Mutations in a minibinder against a Sel1 repeat family protein

The target is a Sel1 repeat family protein from an Alphaproteobacteria bacterium.

Target sequence: MIKQIFLILILTCSITFANDRLRGYQALEQKDYKTALYYLSYDANLGDDKAQYNLGIMYNKGLGVPVDKNEAFSWFFLSANQGNILANYALGHAYLKGSGINKNYKLALKSFKFSALRDHPTSRLILGNMYFQGQGVKVSYPKAYLWWRLAEDLNIEGARQNINMIKEKMSKDEYDEGYSLYSNCMKNTLYNCTKKIDDF

Starting binder sequence: GFARKLRRLPDRTARVFIRLFLRLARMHRDDEAAQRALRRYKRRARRARDRDERFDAFDDLAEEMFEIRGGDDEDFDHFFDALDAQ

Structure prediction before any mutation:
Amino acid sequence: MIKQIFLILILTCSITFANDRLRGYQALEQKDYKTALYYLSYDANLGDDKAQYNLGIMYNKGLGVPVDKNEAFSWFFLSANQGNILANYALGHAYLKGSGINKNYKLALKSFKFSALRDHPTSRLILGNMYFQGQGVKVSYPKAYLWWRLAEDLNIEGARQNINMIKEKMSKDEYDEGYSLYSNCMKNTLYNCTKKIDDF
Amino acid sequence: GFARKLRRLPDRTARVFIRLFLRLARMHRDDEAAQRALRRYKRRARRARDRDERFDAFDDLAEEMFEIRGGDDEDFDHFFDALDAQ
Repeated sequence: MIKQIFLILILTCSITFANDRLRGYQALEQKDYKTALYYLSYDANLGDDKAQYNLGIMYNKGLGVPVDKNEAFSWFFLSANQGNILANYALGHAYLKGSGINKNYKLALKSFKFSALRDHPTSRLILGNMYFQGQGVKVSYPKAYLWWRLAEDLNIEGARQNINMIKEKMSKDEYDEGYSLYSNCMKNTLYNCTKKIDDF
Repeated sequence: GFARKLRRLPDRTARVFIRLFLRLARMHRDDEAAQRALRRYKRRARRARDRDERFDAFDDLAEEMFEIRGGDDEDFDHFFDALDAQ
């Protein structure tokens, strides 16, 4: 009896918290930015990582508030540190472009890799692009090929086009290396196969 | 240490990191010692005459937070990595 009452209280509390998060998100989808700002700010200050991410989006795009890239960066940072995949992608983009913080390719690579290891397709595509262009890393067509193949596995538009383009630029040795890197990732966890490959 | 790196940054960038650190510290609301340290910092920062006094207050806060948390907090590790990279 006491255990059942305690379980009911836990479930009731959990439903209440879910409703509060839903109100902020639903208001944002309905473009009710005043309501969204109220509920998302409350939950974000309590440490809710999804609320922090969405509040960052509001400041980044000026939804119900003036655009403030520094405020957006701060909320993305807090959310990303809790393991939020979308926030790590947003944080990577902030470092890549210097949005609300000084540009830093090494930190961008780290943030994108966090999300890329967790099946975020755009982060995989961008890691490939950064190896192709030498942004924060030495130019490496084999590693660009690897990350673009891993992005293609998640069906993101543009990955196949990049793969086809880079095959025409790669030497035979570079292609063999890139293919070997990809094959190794198919035989191992993505974390383990990329741990020694990435030089960031 | 920590305040020395902040002193070398442009004021805009330093304020971003100070604000971020304060938010990280506030997210540990159930630690009464951390909350007392934050209140002491706020009073000192408000009374500070110049930039150096504000950074001294902040450096003391950072040291107190490190001692309270035992120096093994992943959130602050990522914060210092970001700061060190600036």

All structures and binding effects described here were computed, not measured.

1. The first candidate carried Phe17Leu/Arg23Gln/Ala82Glu, with the first two positions on binder helix 2 and the third on helix 5. Its predicted effect was strongly negative, so the starting design remained the reference. There, Phe17 had rested against the target's Ile101, Arg23 had formed a salt bridge with Glu71 while lying over Trp75 and Leu78, and Ala82 had made only marginal contact with the target. The model found no reliable placement for the triple mutant, so there were no new contacts to compare. Gln23 is uncharged and cannot form a salt bridge with Glu71, which may have contributed, but the three mutations were not separated.

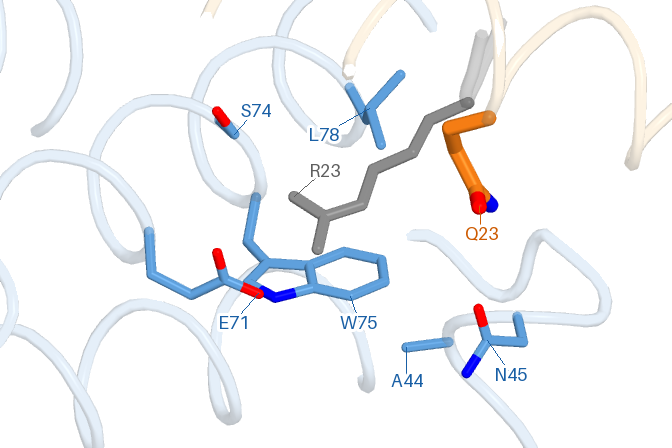
Close-up of Arg23Gln, laid onto the earlier design's pose, with the old side chain in gray, the new one in orange and target residues, including Glu71, Trp75 and Leu78, in blue. Dashes in these pictures mark polar contacts in a single prediction; the text goes by what most predictions agree on, which may be fewer bonds.

2. The next candidate combined Arg15Asp/Ala25Val, both on helix 2. The predicted effect was strongly positive, and both mutations were carried forward in a new reference. Neither position had a lasting target contact before or after the change. Elsewhere, the side chain of binder Arg29 gained a hydrogen bond to the backbone of the target's Leu46. The contacts do not explain so large a gain, nor do they show which mutation mattered.

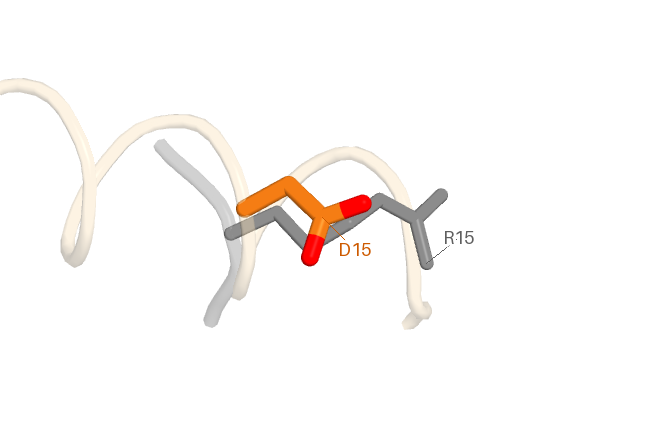
Close-up of Arg15Asp, where no target residue is near enough to be drawn.

3. Arg23Lys/Phe55Tyr/Gln86Asp changed helix 2, helix 4 and the C-terminal loop. This candidate had a strongly negative predicted effect, and the reference stayed in place. Lys23 kept the salt bridge to the target's Glu71 and the contacts with Trp75 and Leu78, and also touched Ser74. Position 55 met no target residue in either form. The clearest local loss was at position 86: Gln86 had lain against Ile101 and Asn102 and hydrogen-bonded to Asn102, whereas Asp86 came only marginally near Asn104. Asp is shorter than Gln, which may account for its poorer reach. Binder Arg12 and Arg29 also lost their hydrogen bonds to the target.

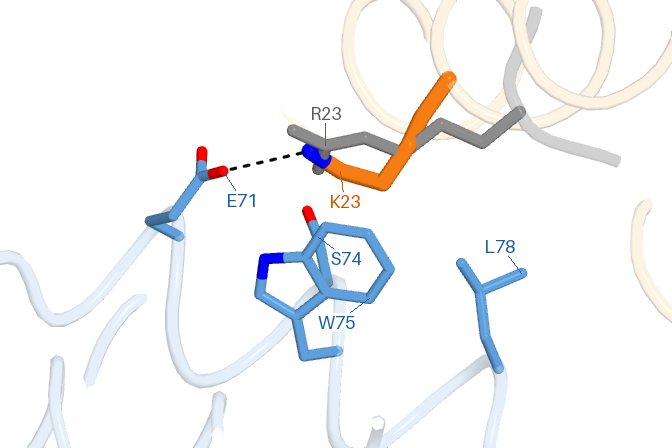
Close-up of Arg23Lys with the target's Glu71, Ser74, Trp75 and Leu78.

4. Leu24Phe/Phe79Met/Asp81Leu altered one residue on helix 2 and two on helix 5. The predicted effect was again strongly negative, and the reference was kept. Before the change, Leu24 had sat against the target's Leu78, while Phe79 and Asp81 had made slight contact with Phe77 and Leu107 respectively. The mutant's placement was too uncertain to read any replacement contacts from it. The cause therefore stays open, both in mechanism and in which of the three mutations was responsible.

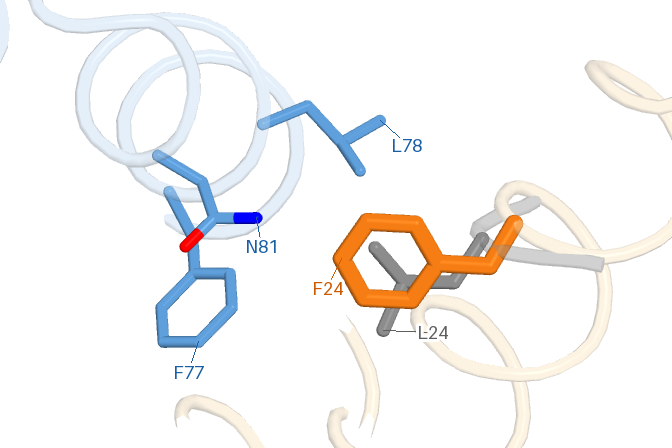
Close-up of Leu24Phe with the target's Phe77, Leu78 and Asn81.

5. Leu20Ala/Arg23Lys/Gln86Asn touched two helix 2 positions and the C-terminal loop. The predicted effect was negative, and the reference did not change. Leu20 had covered the target's Ser74, Phe77 and Leu78; Ala20 kept only Ser74, as might be expected of a much smaller side chain. Lys23 held its salt bridge to Glu71. Asn86 lost Gln86's contacts with Ile101 and Asn102, and was left with marginal ones to Tyr95 and Leu107. The whole binder also shifted on the target, so these local differences cannot be weighed one by one.

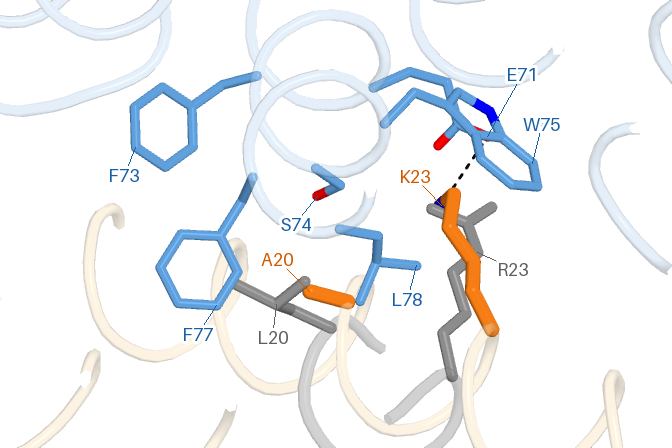
Close-up of Arg23Lys and Leu20Ala with target residues including Glu71, Ser74, Phe77 and Leu78.

6. Arg23Lys was then tested alone on helix 2. Its predicted effect was negative, and Arg23 stayed in the reference. Locally, little seemed to be lost: Lys23 preserved the positive charge, the salt bridge to the target's Glu71 and the contacts with Trp75 and Leu78, and added Ser74. The losses lay elsewhere, where the side chains of Arg29 and Gln86 gave up hydrogen bonds to the backbones of Leu46 and Asn102. Whether those losses caused the poorer result is uncertain, since other contacts were gained.

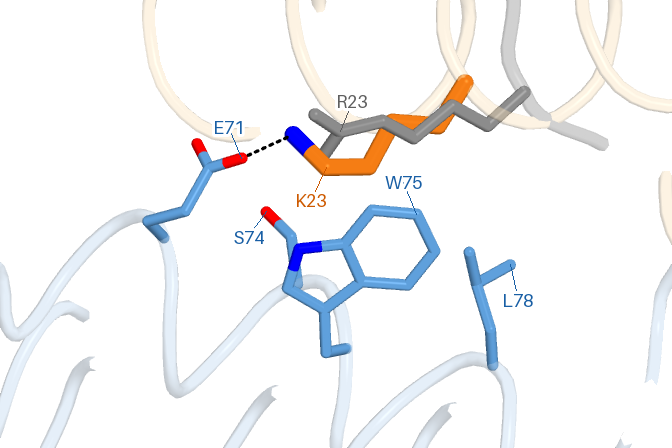
Close-up of the single mutation Arg23Lys with the target's Glu71, Ser74, Trp75 and Leu78.

7. Leu20Ala, also on helix 2, was likewise tested alone. The predicted effect was strongly negative, leaving the reference as it was. Leu20 had filled a nonpolar contact with the target's Phe77 and Leu78, beside Ser74. With Ala there, the model no longer settled on a dependable placement. The likely reason is the loss of nonpolar bulk, although the same mutation had done less damage within the triple mutant of trial 5.

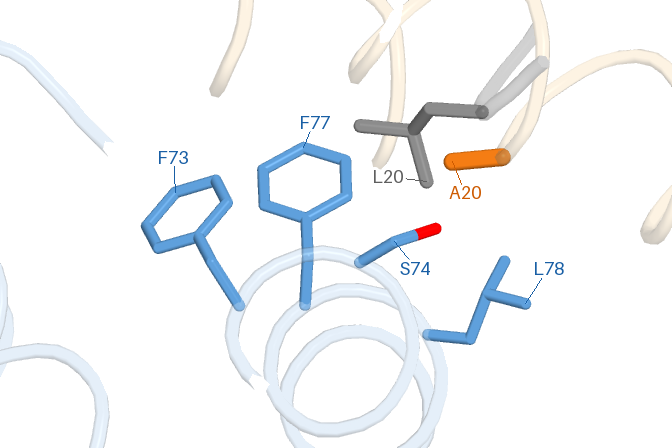
Close-up of Leu20Ala with the target's Phe73, Ser74, Phe77 and Leu78.

8. Arg12Ser/Val16Ser/Leu24Tyr introduced three changes along helix 2. The predicted effect was positive, and all three became part of the reference. Their own contacts did not improve: Ser12 lost Arg12's hydrogen bond to the target's Asn70, Ser16 touched Asn70 less than Val16 had, and Tyr24 met Leu78 only lightly. Gains appeared elsewhere, with binder Met27 reaching Gly47, and His78 and Phe79 both settling against Phe77. Other contacts were lost, including Arg19's salt bridge to Glu71. The benefit belongs to the set, and the contacts do not identify its source.

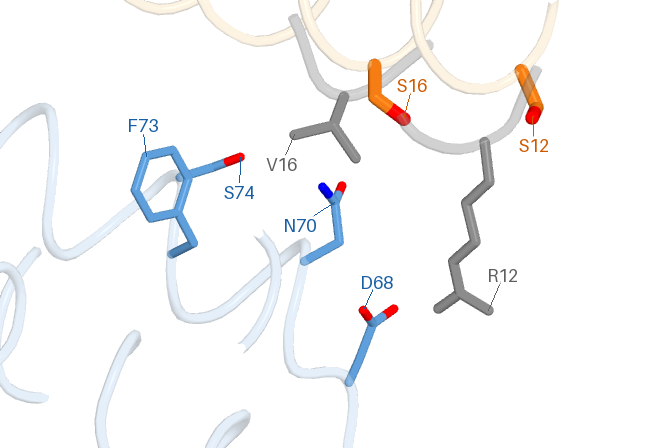
Close-up of Val16Ser and Arg12Ser with the target's Asp68, Asn70, Phe73 and Ser74.

9. Asp75Val changed a single residue on helix 5. Its predicted effect was strongly positive, and Val75 entered the reference. Asp75 had only grazed the target's Asn81, while Val75 lay firmly against it. Exchanging a charged side chain for a nonpolar one probably suits this close contact better. One contact between binder Met27 and the target's Leu78 disappeared, evidently without outweighing the predicted gain.

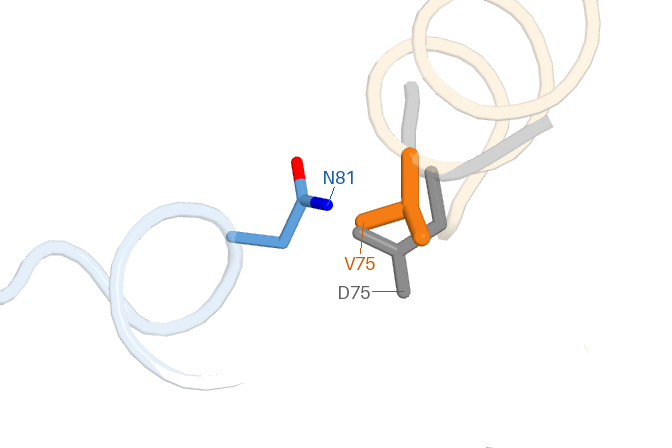
Close-up of Asp75Val with the target's Asn81.

10. Leu20Ala was tried again, now in the improved reference. The predicted effect was strongly negative, and Leu20 was retained. This time the model did give a usable placement: Ala20 still touched the target's Ser74 but no longer reached Phe77 or Leu78. Its small side chain probably leaves that nonpolar contact unfilled. Binder Arg19 regained a salt bridge to Glu71, yet this did not rescue the candidate.

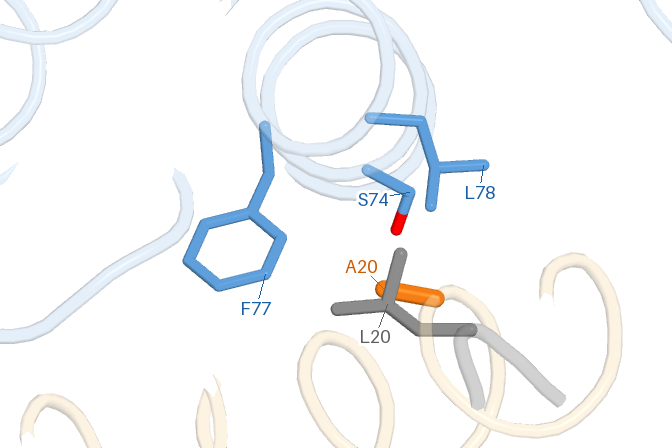
Close-up of Leu20Ala with the target's Ser74, Phe77 and Leu78.

11. Pro10Ser/Arg23Lys paired a loop residue with the familiar helix 2 position. The predicted effect was essentially neutral, and the reference was left unchanged. Position 10 had no lasting target contact as either Pro or Ser. Lys23 reproduced Arg23's salt bridge to Glu71 and its contacts with Ser74, Trp75 and Leu78, in keeping with their shared positive charge. Because Pro10Ser was present too, this result does not show that Arg23Lys alone had become harmless.

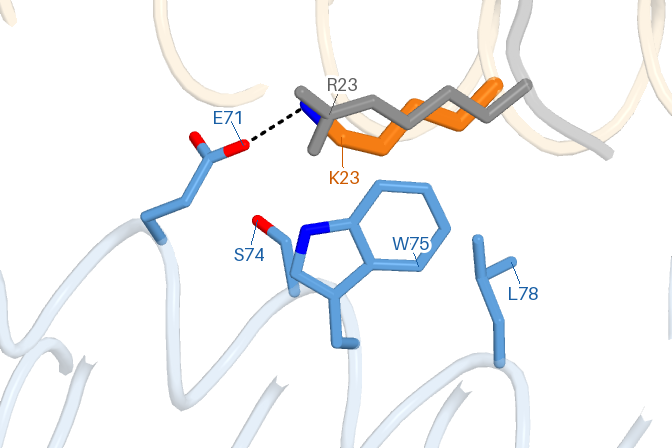
Close-up of Arg23Lys with the target's Glu71, Ser74, Trp75 and Leu78.

12. Leu20Ala/Val75Ile joined a helix 2 mutation to one on helix 5. The predicted effect was strongly negative, and neither change was kept. Ala20 again held Ser74 but lost Phe77 and Leu78. Ile75 gave up Val75's contact with the target's Asn81 and only brushed Leu78. The binder also moved as a whole, so the fate of Ile75 cannot be put down to its own shape, and Leu20Ala had already been harmful by itself.

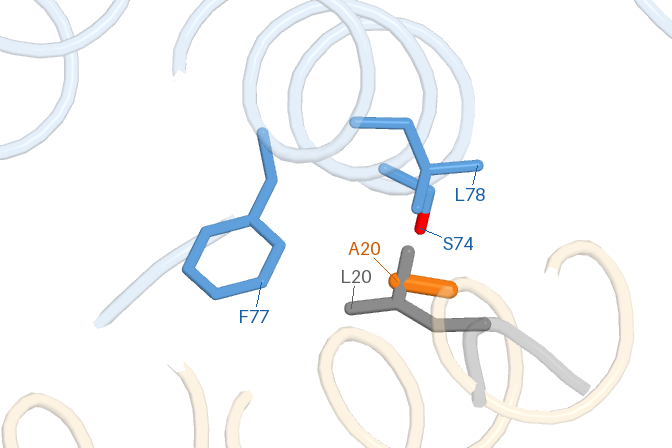
Close-up of Leu20Ala with the target's Ser74, Phe77 and Leu78.

13. Met27Gln/Leu83Phe changed helix 2 and helix 5. The predicted effect was negative, so the reference stood. Met27 had rested against the target's Gly47 and Gln82. Gln27 kept Gly47 and gained a hydrogen bond to Gln52, but lost Gln82. Position 83 had no lasting target contact with either residue. The new polar contact evidently did not make up for whatever the pair cost, and the contacts do not settle which mutation was at fault.

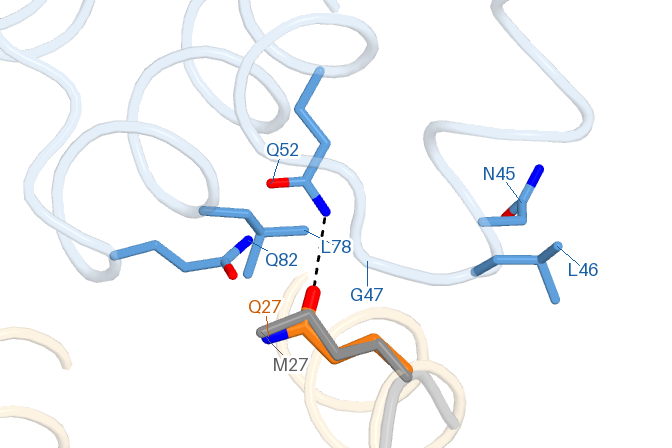
Close-up of Met27Gln with target residues including Gly47, Gln52, Leu78 and Gln82.

14. Leu20Ala/Leu22Val/Met27Gln placed three mutations on helix 2. The predicted effect was strongly negative, and the reference was unchanged. Leu20 and Met27 had both contacted the target, whereas Leu22 had not. No trustworthy placement emerged for the mutant, so its contacts cannot be described. The loss of bulk at position 20 is a likely contributor, given its earlier results alone, but the shares of the other two remain unknown.

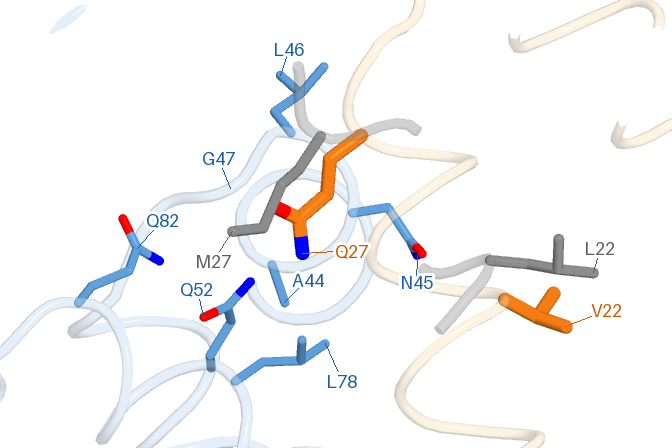
Close-up of Met27Gln and Leu22Val with target residues including Gly47, Gln52, Leu78 and Gln82.

15. Leu20Ala/Leu83Phe combined a helix 2 change with one on helix 5. The predicted effect was strongly negative, and the reference again held. Leu20 had covered the target's Ser74, Phe77 and Leu78, while Leu83 had no lasting target contact. The model could not place this candidate reliably either. Losing Leu20's nonpolar bulk is the simplest explanation, though Leu83Phe was never tested alone.

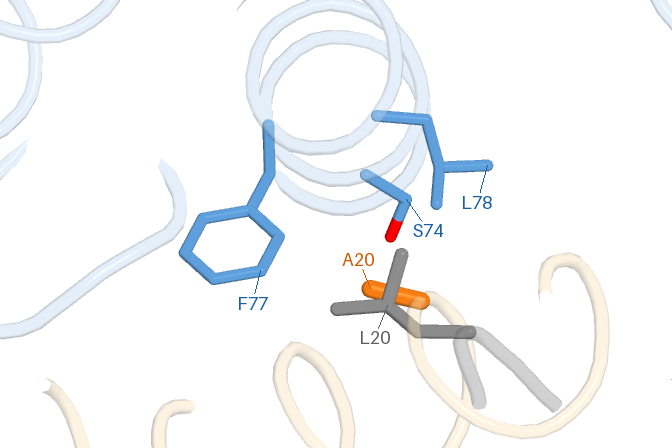
Close-up of Leu20Ala with the target's Ser74, Phe77 and Leu78.

The best candidate was therefore the reference established in trial 9, which carries Arg12Ser, Arg15Asp, Val16Ser, Leu24Tyr, Ala25Val and Asp75Val. Compared with the starting design, its predicted effect was strongly positive.

Final binder sequence: GFARKLRRLPDSTADSFIRLFLRYVRMHRDDEAAQRALRRYKRRARRARDRDERFDAFDDLAEEMFEIRGGDDEVFDHFFDALDAQ

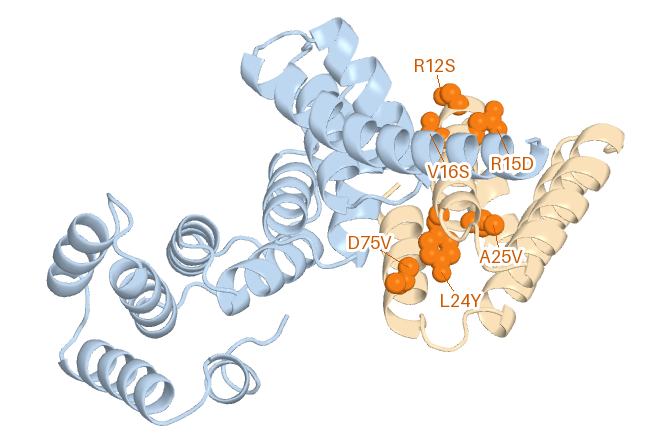
The whole final complex, with the target in pale blue, the binder in pale orange and the side chains that differ from the start as orange spheres.

For this target, the predictions favor a binder helix that places a bulky nonpolar side chain at position 20, against the target's Phe77 and Leu78. Every candidate with Ala there scored worse, including both that carried the mutation alone. Position 23 should be positively charged to pair with Glu71. Arg is the safer choice: Lys kept the salt bridge but was unfavorable alone in the earlier reference, and neutral only alongside Pro10Ser. On helix 5, Val at position 75 is favored over Asp beside Asn81, while Ile remains unresolved because it was tried only with Leu20Ala.

Other lessons are more tentative. Keeping Met27 near Gly47 and Gln82, and Gln86 near Ile101 and Asn102, looks sensible, but their replacements were tested only in combinations. The gains from changes at positions 12, 15, 16, 24 and 25 likewise belong to groups. The predictions advise most clearly against shrinking residue 20 and against an acidic residue at position 75. They also give reason for caution about removing the positive charge at position 23, though that was tried only within a triple mutant.